Engineer: How does a nanobody hold a surface of strands and loops crowded with charged side chains, when water already serves those charges well? Our target is a cupin from a Gemmatimonadota bacterium.

Target sequence: MAAAREARQNGAAAEAGPDVKRFERPDRRLVFEQGSLEAIKVGGRMIGKGSYGPGWKWSRAAGGGGLPAHVGVVLSGRAKARERAGRETDLLPGDCFHLTTATDLRVVGYRPCEILYVSGVEGLMHKLQRQQ

Starting nanobody: EVQLVESGGGLVQPGGSLRLSCAASGRSFRRAEMGWFRQAPGKGRELVASISAVLFITYYPDSVEGRFTISRDNAKRMVYLQMNSLRAEDTAVYYCAAHLHDEDTGDTDYWGQGTQVTVSS

This is the structural model for those sequences.
């Protein structure tokens, strides 16, 4: 009786709920000069969060490797994407963006730029990890 | 549009303190995000503190968090960096910097000439 009650109470309290994770405890974490990149698997999807310090630049961090295709949202700070032809695009908080070509990405201003990655974080991690 | 002159660098023992000052001139100082950067020999220039123009929101990287404090006085056109608990790895040239964003002309950075900080026994 007592043991069965405990089992039922624990089972009812542990009934399945939403899958909840935090980037502070990521499934993968990569730390590099002036930044970090975390990835978590949630609902079968790999999403990521990049934090890039002032002065950070993709071409320096990846050793000249091209920026892999990805979709992201700027959470805070500011960045610029520079195409080979020299055109620059501002990435500001709230911007949703898709980069599919080799571009250079750099932080502007004196605060970190934080980006939520909806897709493509694996490619970013792979290229940055090779430069450690 | 912004000119910056740093002062207050010098030689200090580990565990000591030093206060850097940055005198700013120009019409745009009040709109500028201000920062302190440092560059050690053979390394890239890195931000160590920043403060926003409007709400004076500050940022510090982990390497100096809790040891360095940036402040600004817009009336006196001054920016300060209080550095406490100094370590040998804090040895570098320290630069005051200003970042301006203009909707028409884009982003511009202004730099001071730098002041040497040496932390040594």

Analyst: It has to replace that water with complementary charges, hydrogen bonds and close packing. Initially, binder Glu33, Phe37, Leu47, Ser50, Ala97, Ala98, His99 and Asp109 gather around target Tyr110, while binder Asp107 pairs with target Arg78 and Lys80. Numbering is sequential along each chain, without an antibody scheme. All structures and outcomes here are model predictions, untested by experiment.

Engineer: Call the best design so far the template. Would Ser52→Thr with His99→Tyr hurt its grip?

Analyst: No, predicted binding holds steady, so the template stays. Tyr99 in CDR3 lies against target Gly109 and Tyr110, as histidine does. Thr52 in CDR2 grazes target Arg111, and binder Asp107 loses its salt bridge to Arg78.

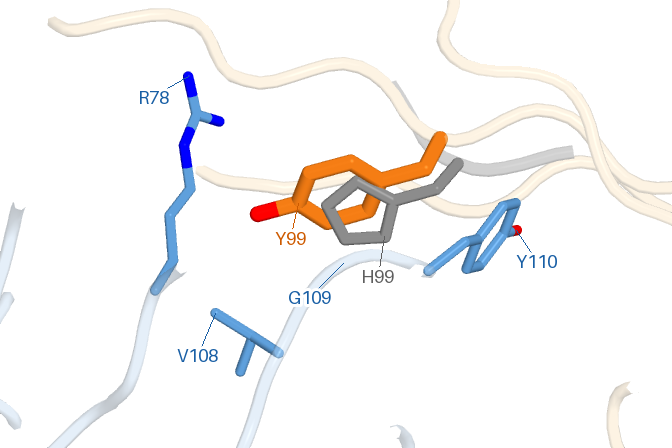
His99→Tyr near target Arg78, Val108, Gly109 and Tyr110, with the old side chain gray, the new one orange and target residues blue. Throughout, dashed lines are the polar contacts of just the one model drawn; the text follows the consensus of the predictions, so the two can differ.

Engineer: Does Ile57→Val with Thr58→Asn make the binder less effective?

Analyst: Yes, it is predicted to be less effective, with no reliable placement on the target. Both original CDR2 residues only brush target Arg111, so their contacts don't explain the loss.

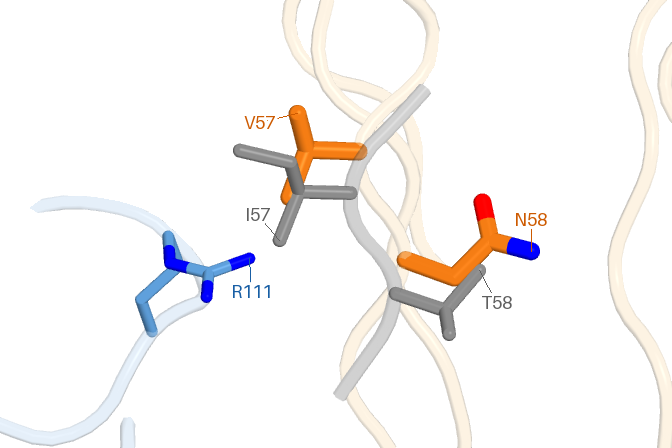
Ile57→Val and Thr58→Asn beside target Arg111.

Engineer: Is Asp109→Val bad news for binding?

Analyst: Yes, predicted binding suffers badly, and the pose becomes uncertain. This CDR3 aspartate touches and hydrogen-bonds to target Tyr110. Valine's side chain cannot make that bond, a likely cause.

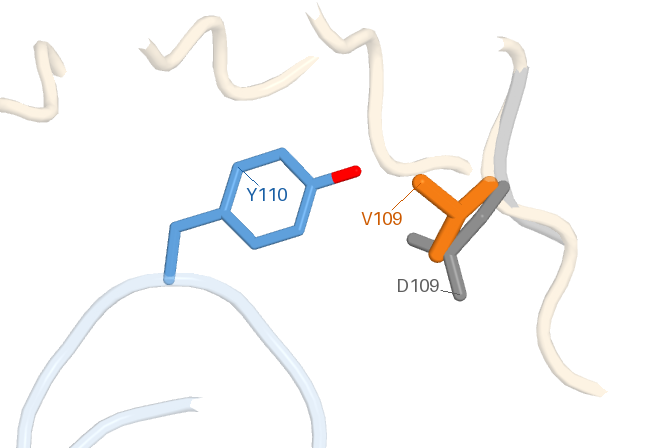
Asp109→Val, overlaid on the template's pose, with target Tyr110.

Engineer: Is binding preserved, improved or reduced following Thr58→Ile?

Analyst: Preserved, in the prediction, and the template stands. The faint touch on target Arg111 fades, suggesting that it contributes little.

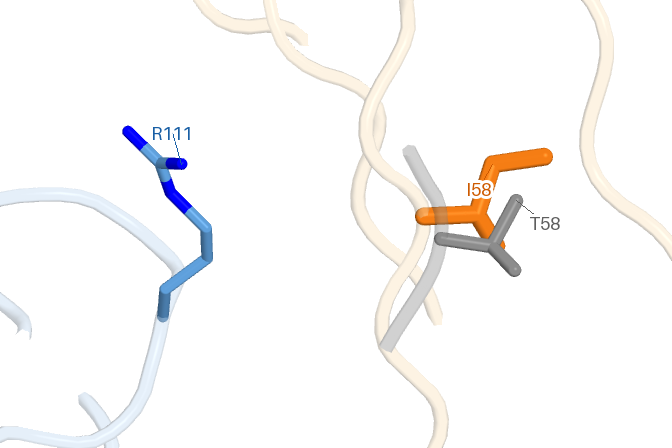
Thr58→Ile near target Arg111.

Engineer: Is the candidate with Met34→Ile, Ala97→Tyr and His99→Met a poorer binder than the template?

Analyst: Yes, it is modelled as poorer, with no trustworthy pose. All the original residues meet target Tyr110, Met34 in CDR1 only lightly. Tyrosine at 97 may crowd it, and methionine removes the ring at 99, but the effects cannot be separated.

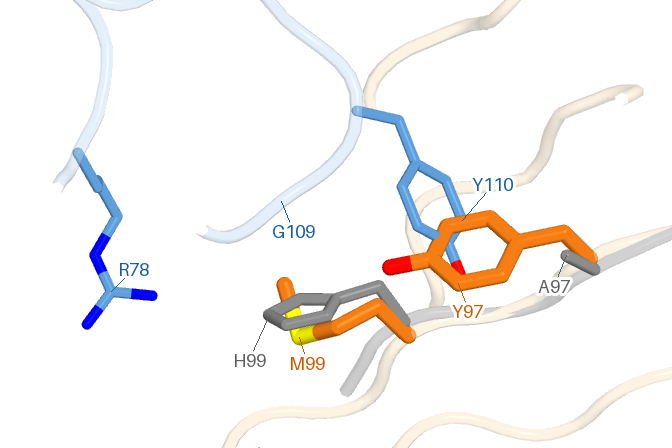
His99→Met and Ala97→Tyr, overlaid on the template's pose, with target Arg78, Gly109 and Tyr110.

Engineer: Would Tyr59→Glu hurt the grip?

Analyst: Yes, it is expected to weaken binding sharply, leaving no dependable pose. This CDR2 tyrosine rests against target Pro54 and Pro112. Proline rings suit an aromatic face, and a carboxylate is probably a poor substitute.

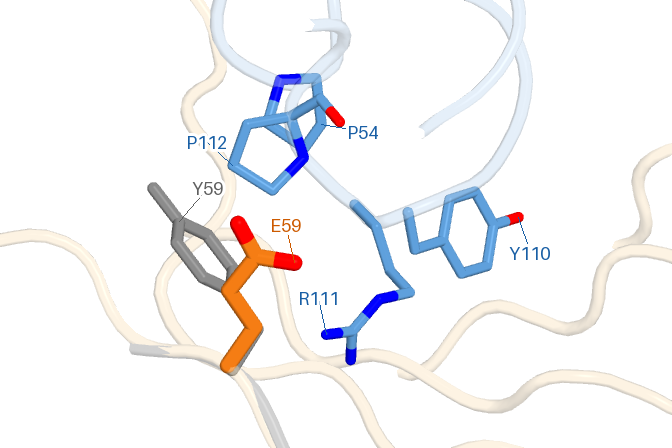
Tyr59→Glu, overlaid on the template's pose, with target Pro54, Tyr110, Arg111 and Pro112.

Engineer: Does His99→Phe make the binder less effective?

Analyst: Yes, far less in the prediction, and its placement is unresolved. Histidine and tyrosine both fit against target Gly109 and Tyr110, so a ring alone seems insufficient. Their polar groups may matter, though the contacts so far don't show how.

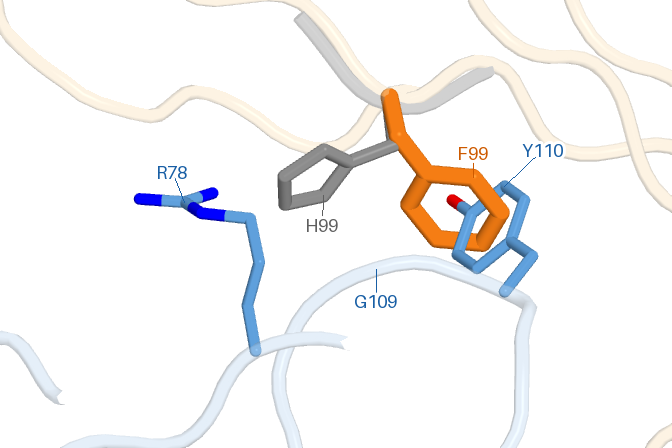
His99→Phe, overlaid on the template's pose, with target Arg78, Gly109 and Tyr110.

Engineer: Is Ala98→Trp bad news?

Analyst: Yes, predicted binding suffers, and no convincing pose emerges. Binder Ala98 hydrogen-bonds to target Tyr110 through its backbone. Tryptophan has the same backbone, so perhaps its bulk distorts this part of CDR3.

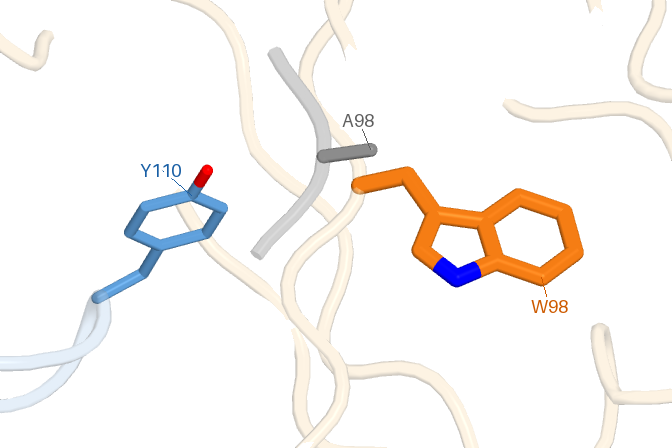
Ala98→Trp beside target Tyr110.

Engineer: Is binding preserved, improved or reduced following Ser28→Thr?

Analyst: Preserved, as computed, so we keep the template. Neither residue at this CDR1 position makes lasting contact with the target.

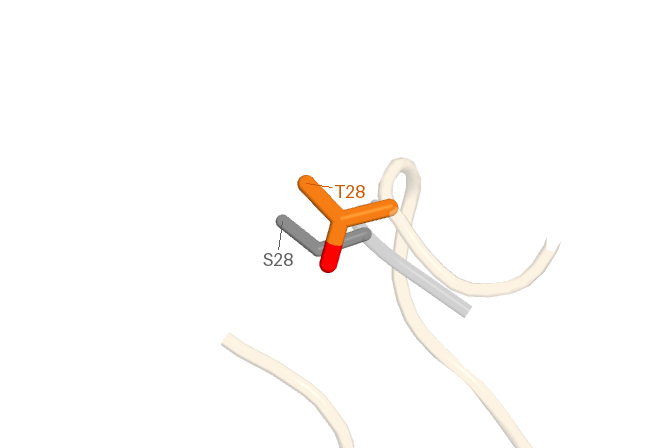
Ser28→Thr, with no target residue close enough to draw.

Engineer: Is the candidate with Thr58→Asn and Tyr59→Arg a poorer binder?

Analyst: Yes, it is predicted to be much poorer, without a credible pose. Losing the ring against target Pro54 and Pro112 would fit the glutamate result. However, Asn58 also appears in an earlier weakened candidate and may share the blame.

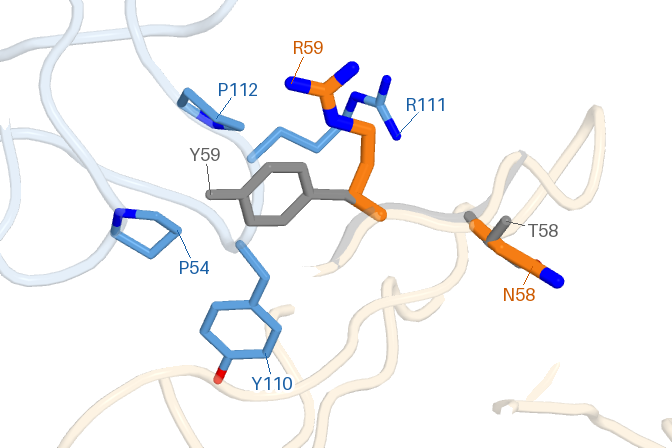
Tyr59→Arg and Thr58→Asn, overlaid on the template's pose, with target Pro54, Tyr110, Arg111 and Pro112.

Engineer: Would Ile57→Ser, His99→Tyr and His101→Asp together hurt the grip?

Analyst: No, they are predicted to improve it, and this becomes the template. In CDR3, His101's hydrogen bond to target Arg78 gives way to Asp101's salt bridges with Arg78 and Lys80, despite target Asp90 nearby. Tyr99 adds contact with target Val108 and a backbone hydrogen bond to Tyr110, while Ser57, like isoleucine, skims Arg111. Binder Asp107 gains a salt bridge to target Arg106, but binder Ser50 lets go of Tyr110. Charge pairing plausibly helps, although no mutation is isolated.

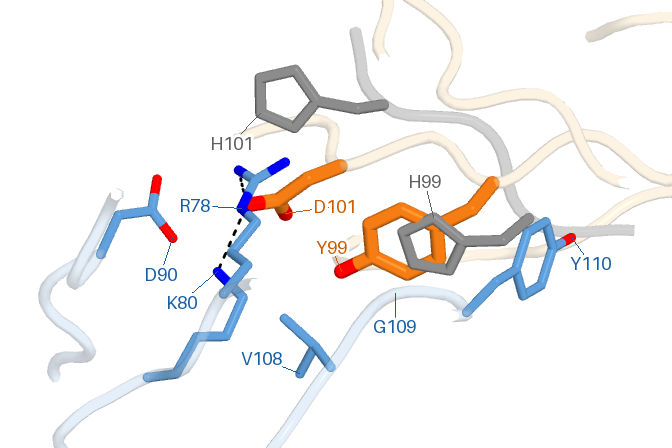
His99→Tyr and His101→Asp with target Arg78, Lys80, Asp90, Val108, Gly109 and Tyr110.

Engineer: Do Glu33→Leu, Ala97→Arg and Asp101→Ser make the binder less effective?

Analyst: Yes, far less by prediction, and the pose is in doubt. Glu33 in CDR1 hydrogen-bonds to target Tyr110's backbone, Ala97 nestles against that tyrosine, and Asp101 pairs with target Arg78 and Lys80. Removing acids while adding a bulky cation probably suits this basic patch badly, but any of the mutations could be responsible.

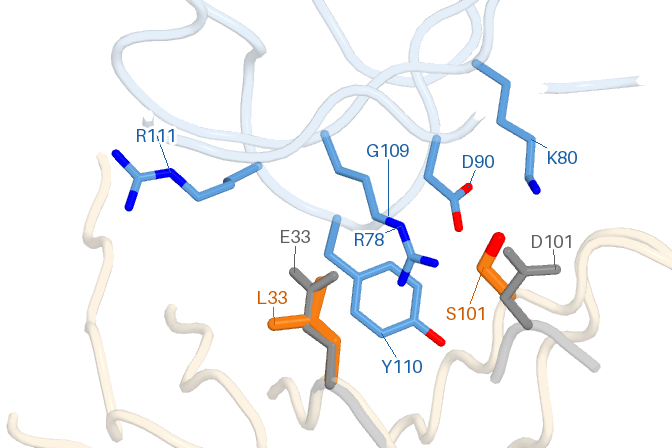
Glu33→Leu and Asp101→Ser, overlaid on the template's pose, with target Arg78, Lys80, Asp90, Gly109, Tyr110 and Arg111.

Engineer: Is Leu55→Arg bad news?

Analyst: No, good news: predicted binding rises, and we carry it forward. Leucine at this CDR2 position has no consistent partner, whereas arginine lies along target Leu92 and forms a salt bridge with Asp95. The pose also shifts. Binder Glu33 trades its bond to Tyr110's backbone for a salt bridge with target Arg78, and binder Tyr59 leaves Pro112. The gain may reflect both the new charge pair and this repositioning.

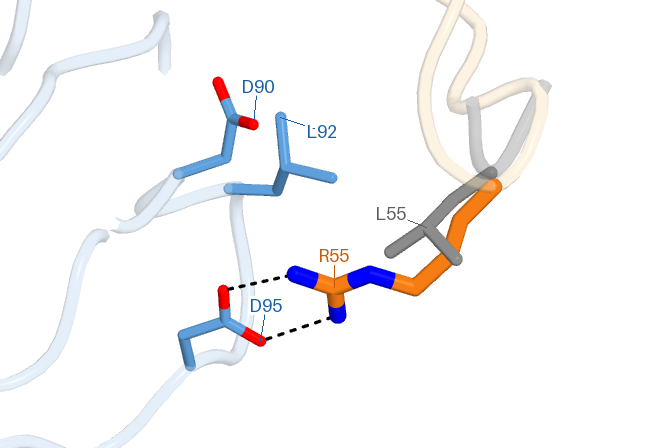
Leu55→Arg, with the old binder overlaid on the new pose, near target Asp90, Leu92 and Asp95.

Engineer: Is binding preserved, improved or reduced following Val54→Ile?

Analyst: Greatly reduced, in the model. Val54 in CDR2 sits against target Asp90 and Leu92, but isoleucine holds neither. Binder Glu33 also abandons Arg78 and returns to Tyr110's backbone. The extra carbon may not fit the shifted arrangement.

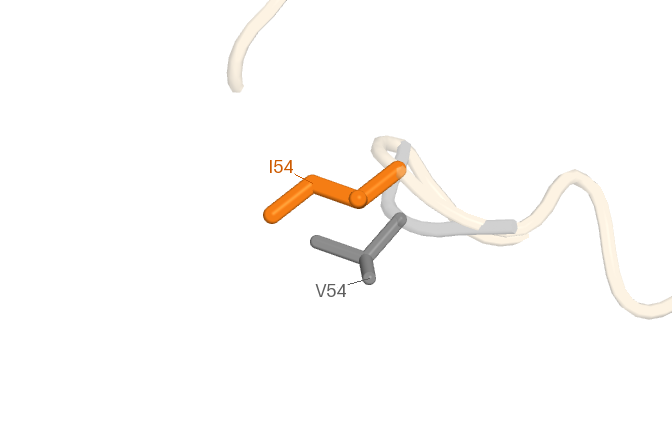
Val54→Ile, with the old binder overlaid on the new pose and no target residue close enough to draw.

Engineer: Is the Glu103→Tyr candidate a poorer binder than the template?

Analyst: No, it is a better predicted binder and becomes the template. This CDR3 glutamate forms salt bridges with target Lys57, Arg82 and Arg106, but sits near the target's acidic Glu88 and Asp104. Tyrosine lies against those same basic residues, hydrogen-bonds to target Asp104 and bonds to Lys57 through its backbone. A neutral ring probably escapes the repulsion while covering the long basic side chains.

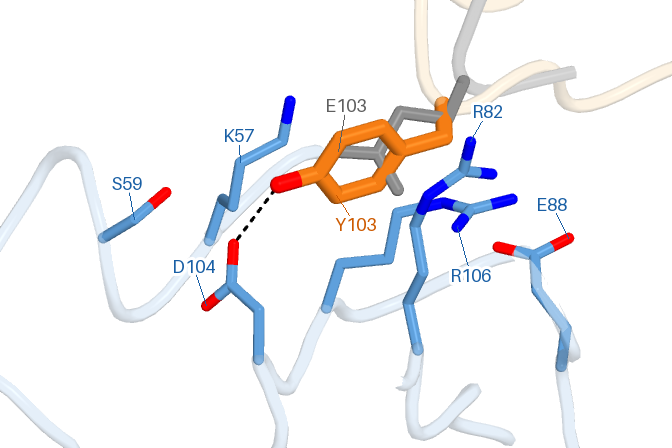
Glu103→Tyr among target Lys57, Arg82, Glu88, Asp104 and Arg106.

Engineer: Would Ser52→Thr with Tyr103→Trp hurt the grip?

Analyst: No, predicted binding improves, and both enter the template. Tryptophan gives up tyrosine's hydrogen bonds but extends its contact to target Lys80, Ala81, Glu88 and Leu105. Ser52 rests on target Arg78, whereas Thr52 only grazes Arg78 and Leu92. Binder Tyr99 gains a hydrogen bond to Gly109's backbone, and binder Asp101, by now paired with Arg106, switches back to Arg78. The broader ring is the likelier contributor, though it is not tried alone.

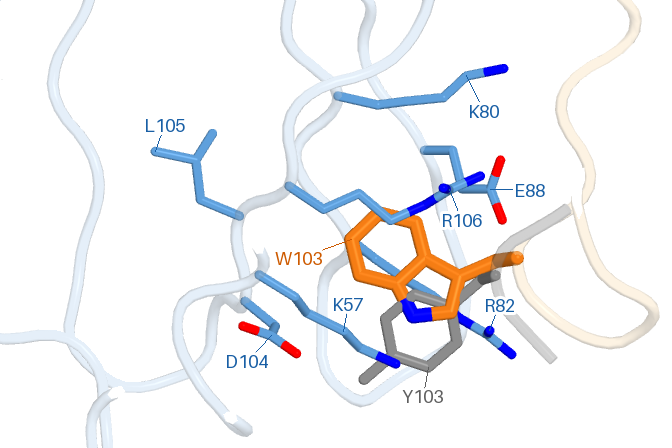
Tyr103→Trp among target Lys57, Lys80, Arg82, Glu88, Asp104, Leu105 and Arg106.

Engineer: Does Met34→Phe make the binder less effective?

Analyst: No, it is predicted to be about equally effective, so Met34 stays. Either side chain makes only glancing contact with target Tyr110.

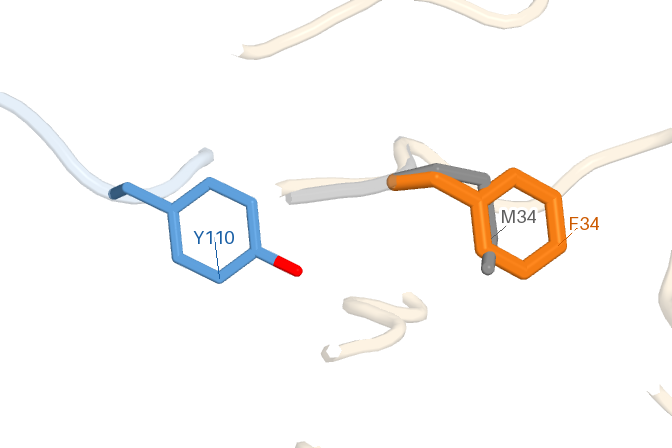
Met34→Phe near target Tyr110.

Engineer: Which design comes out best overall?

Analyst: The one carrying Ser52→Thr, Leu55→Arg, Ile57→Ser, His99→Tyr, His101→Asp and Glu103→Trp. It is predicted to bind far better than the start, with a confidently modelled interface.

Final sequence: EVQLVESGGGLVQPGGSLRLSCAASGRSFRRAEMGWFRQAPGKGRELVASITAVRFSTYYPDSVEGRFTISRDNAKRMVYLQMNSLRAEDTAVYYCAAYLDDWDTGDTDYWGQGTQVTVSS

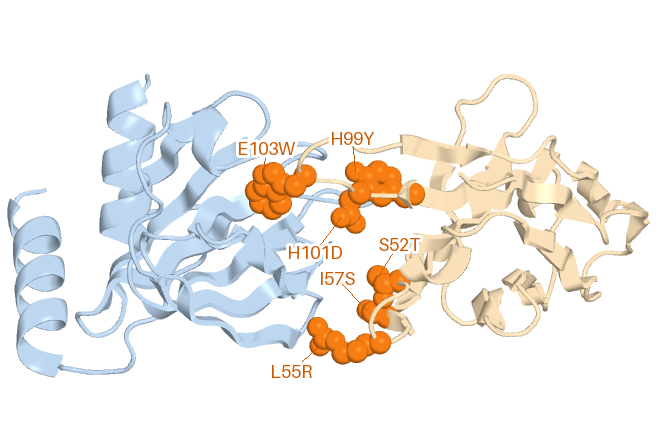
The whole final complex, with the target pale blue, the binder pale orange and side chains that differ from the start as orange spheres.

Engineer: So what does this target want from a binder?

Analyst: The predictions favor enclosing target Tyr110 with binder Glu33, Phe37, Leu47, Ser50, small residues at 97 and 98, and a polar ring at 99. They favor a broad, neutral aromatic at 103, where the target's positive and negative charges mingle. Elsewhere, charges should match locally: binder Glu33 and Asp101 for the Arg78 and Lys80 patch, binder Asp104 for Arg82, binder Asp107 for Arg106, and binder Arg55 for target Asp95.

They also favor keeping binder Val54, Tyr59 and Asp109, although only Tyr59, now against target Arg111, remains a clear contact. The changes to avoid are extra bulk at 54 or 98, phenylalanine at 99, a charge in place of the ring at 59, and valine at 109. Enlarging 97 is suspect too, though that evidence comes only from combined mutations.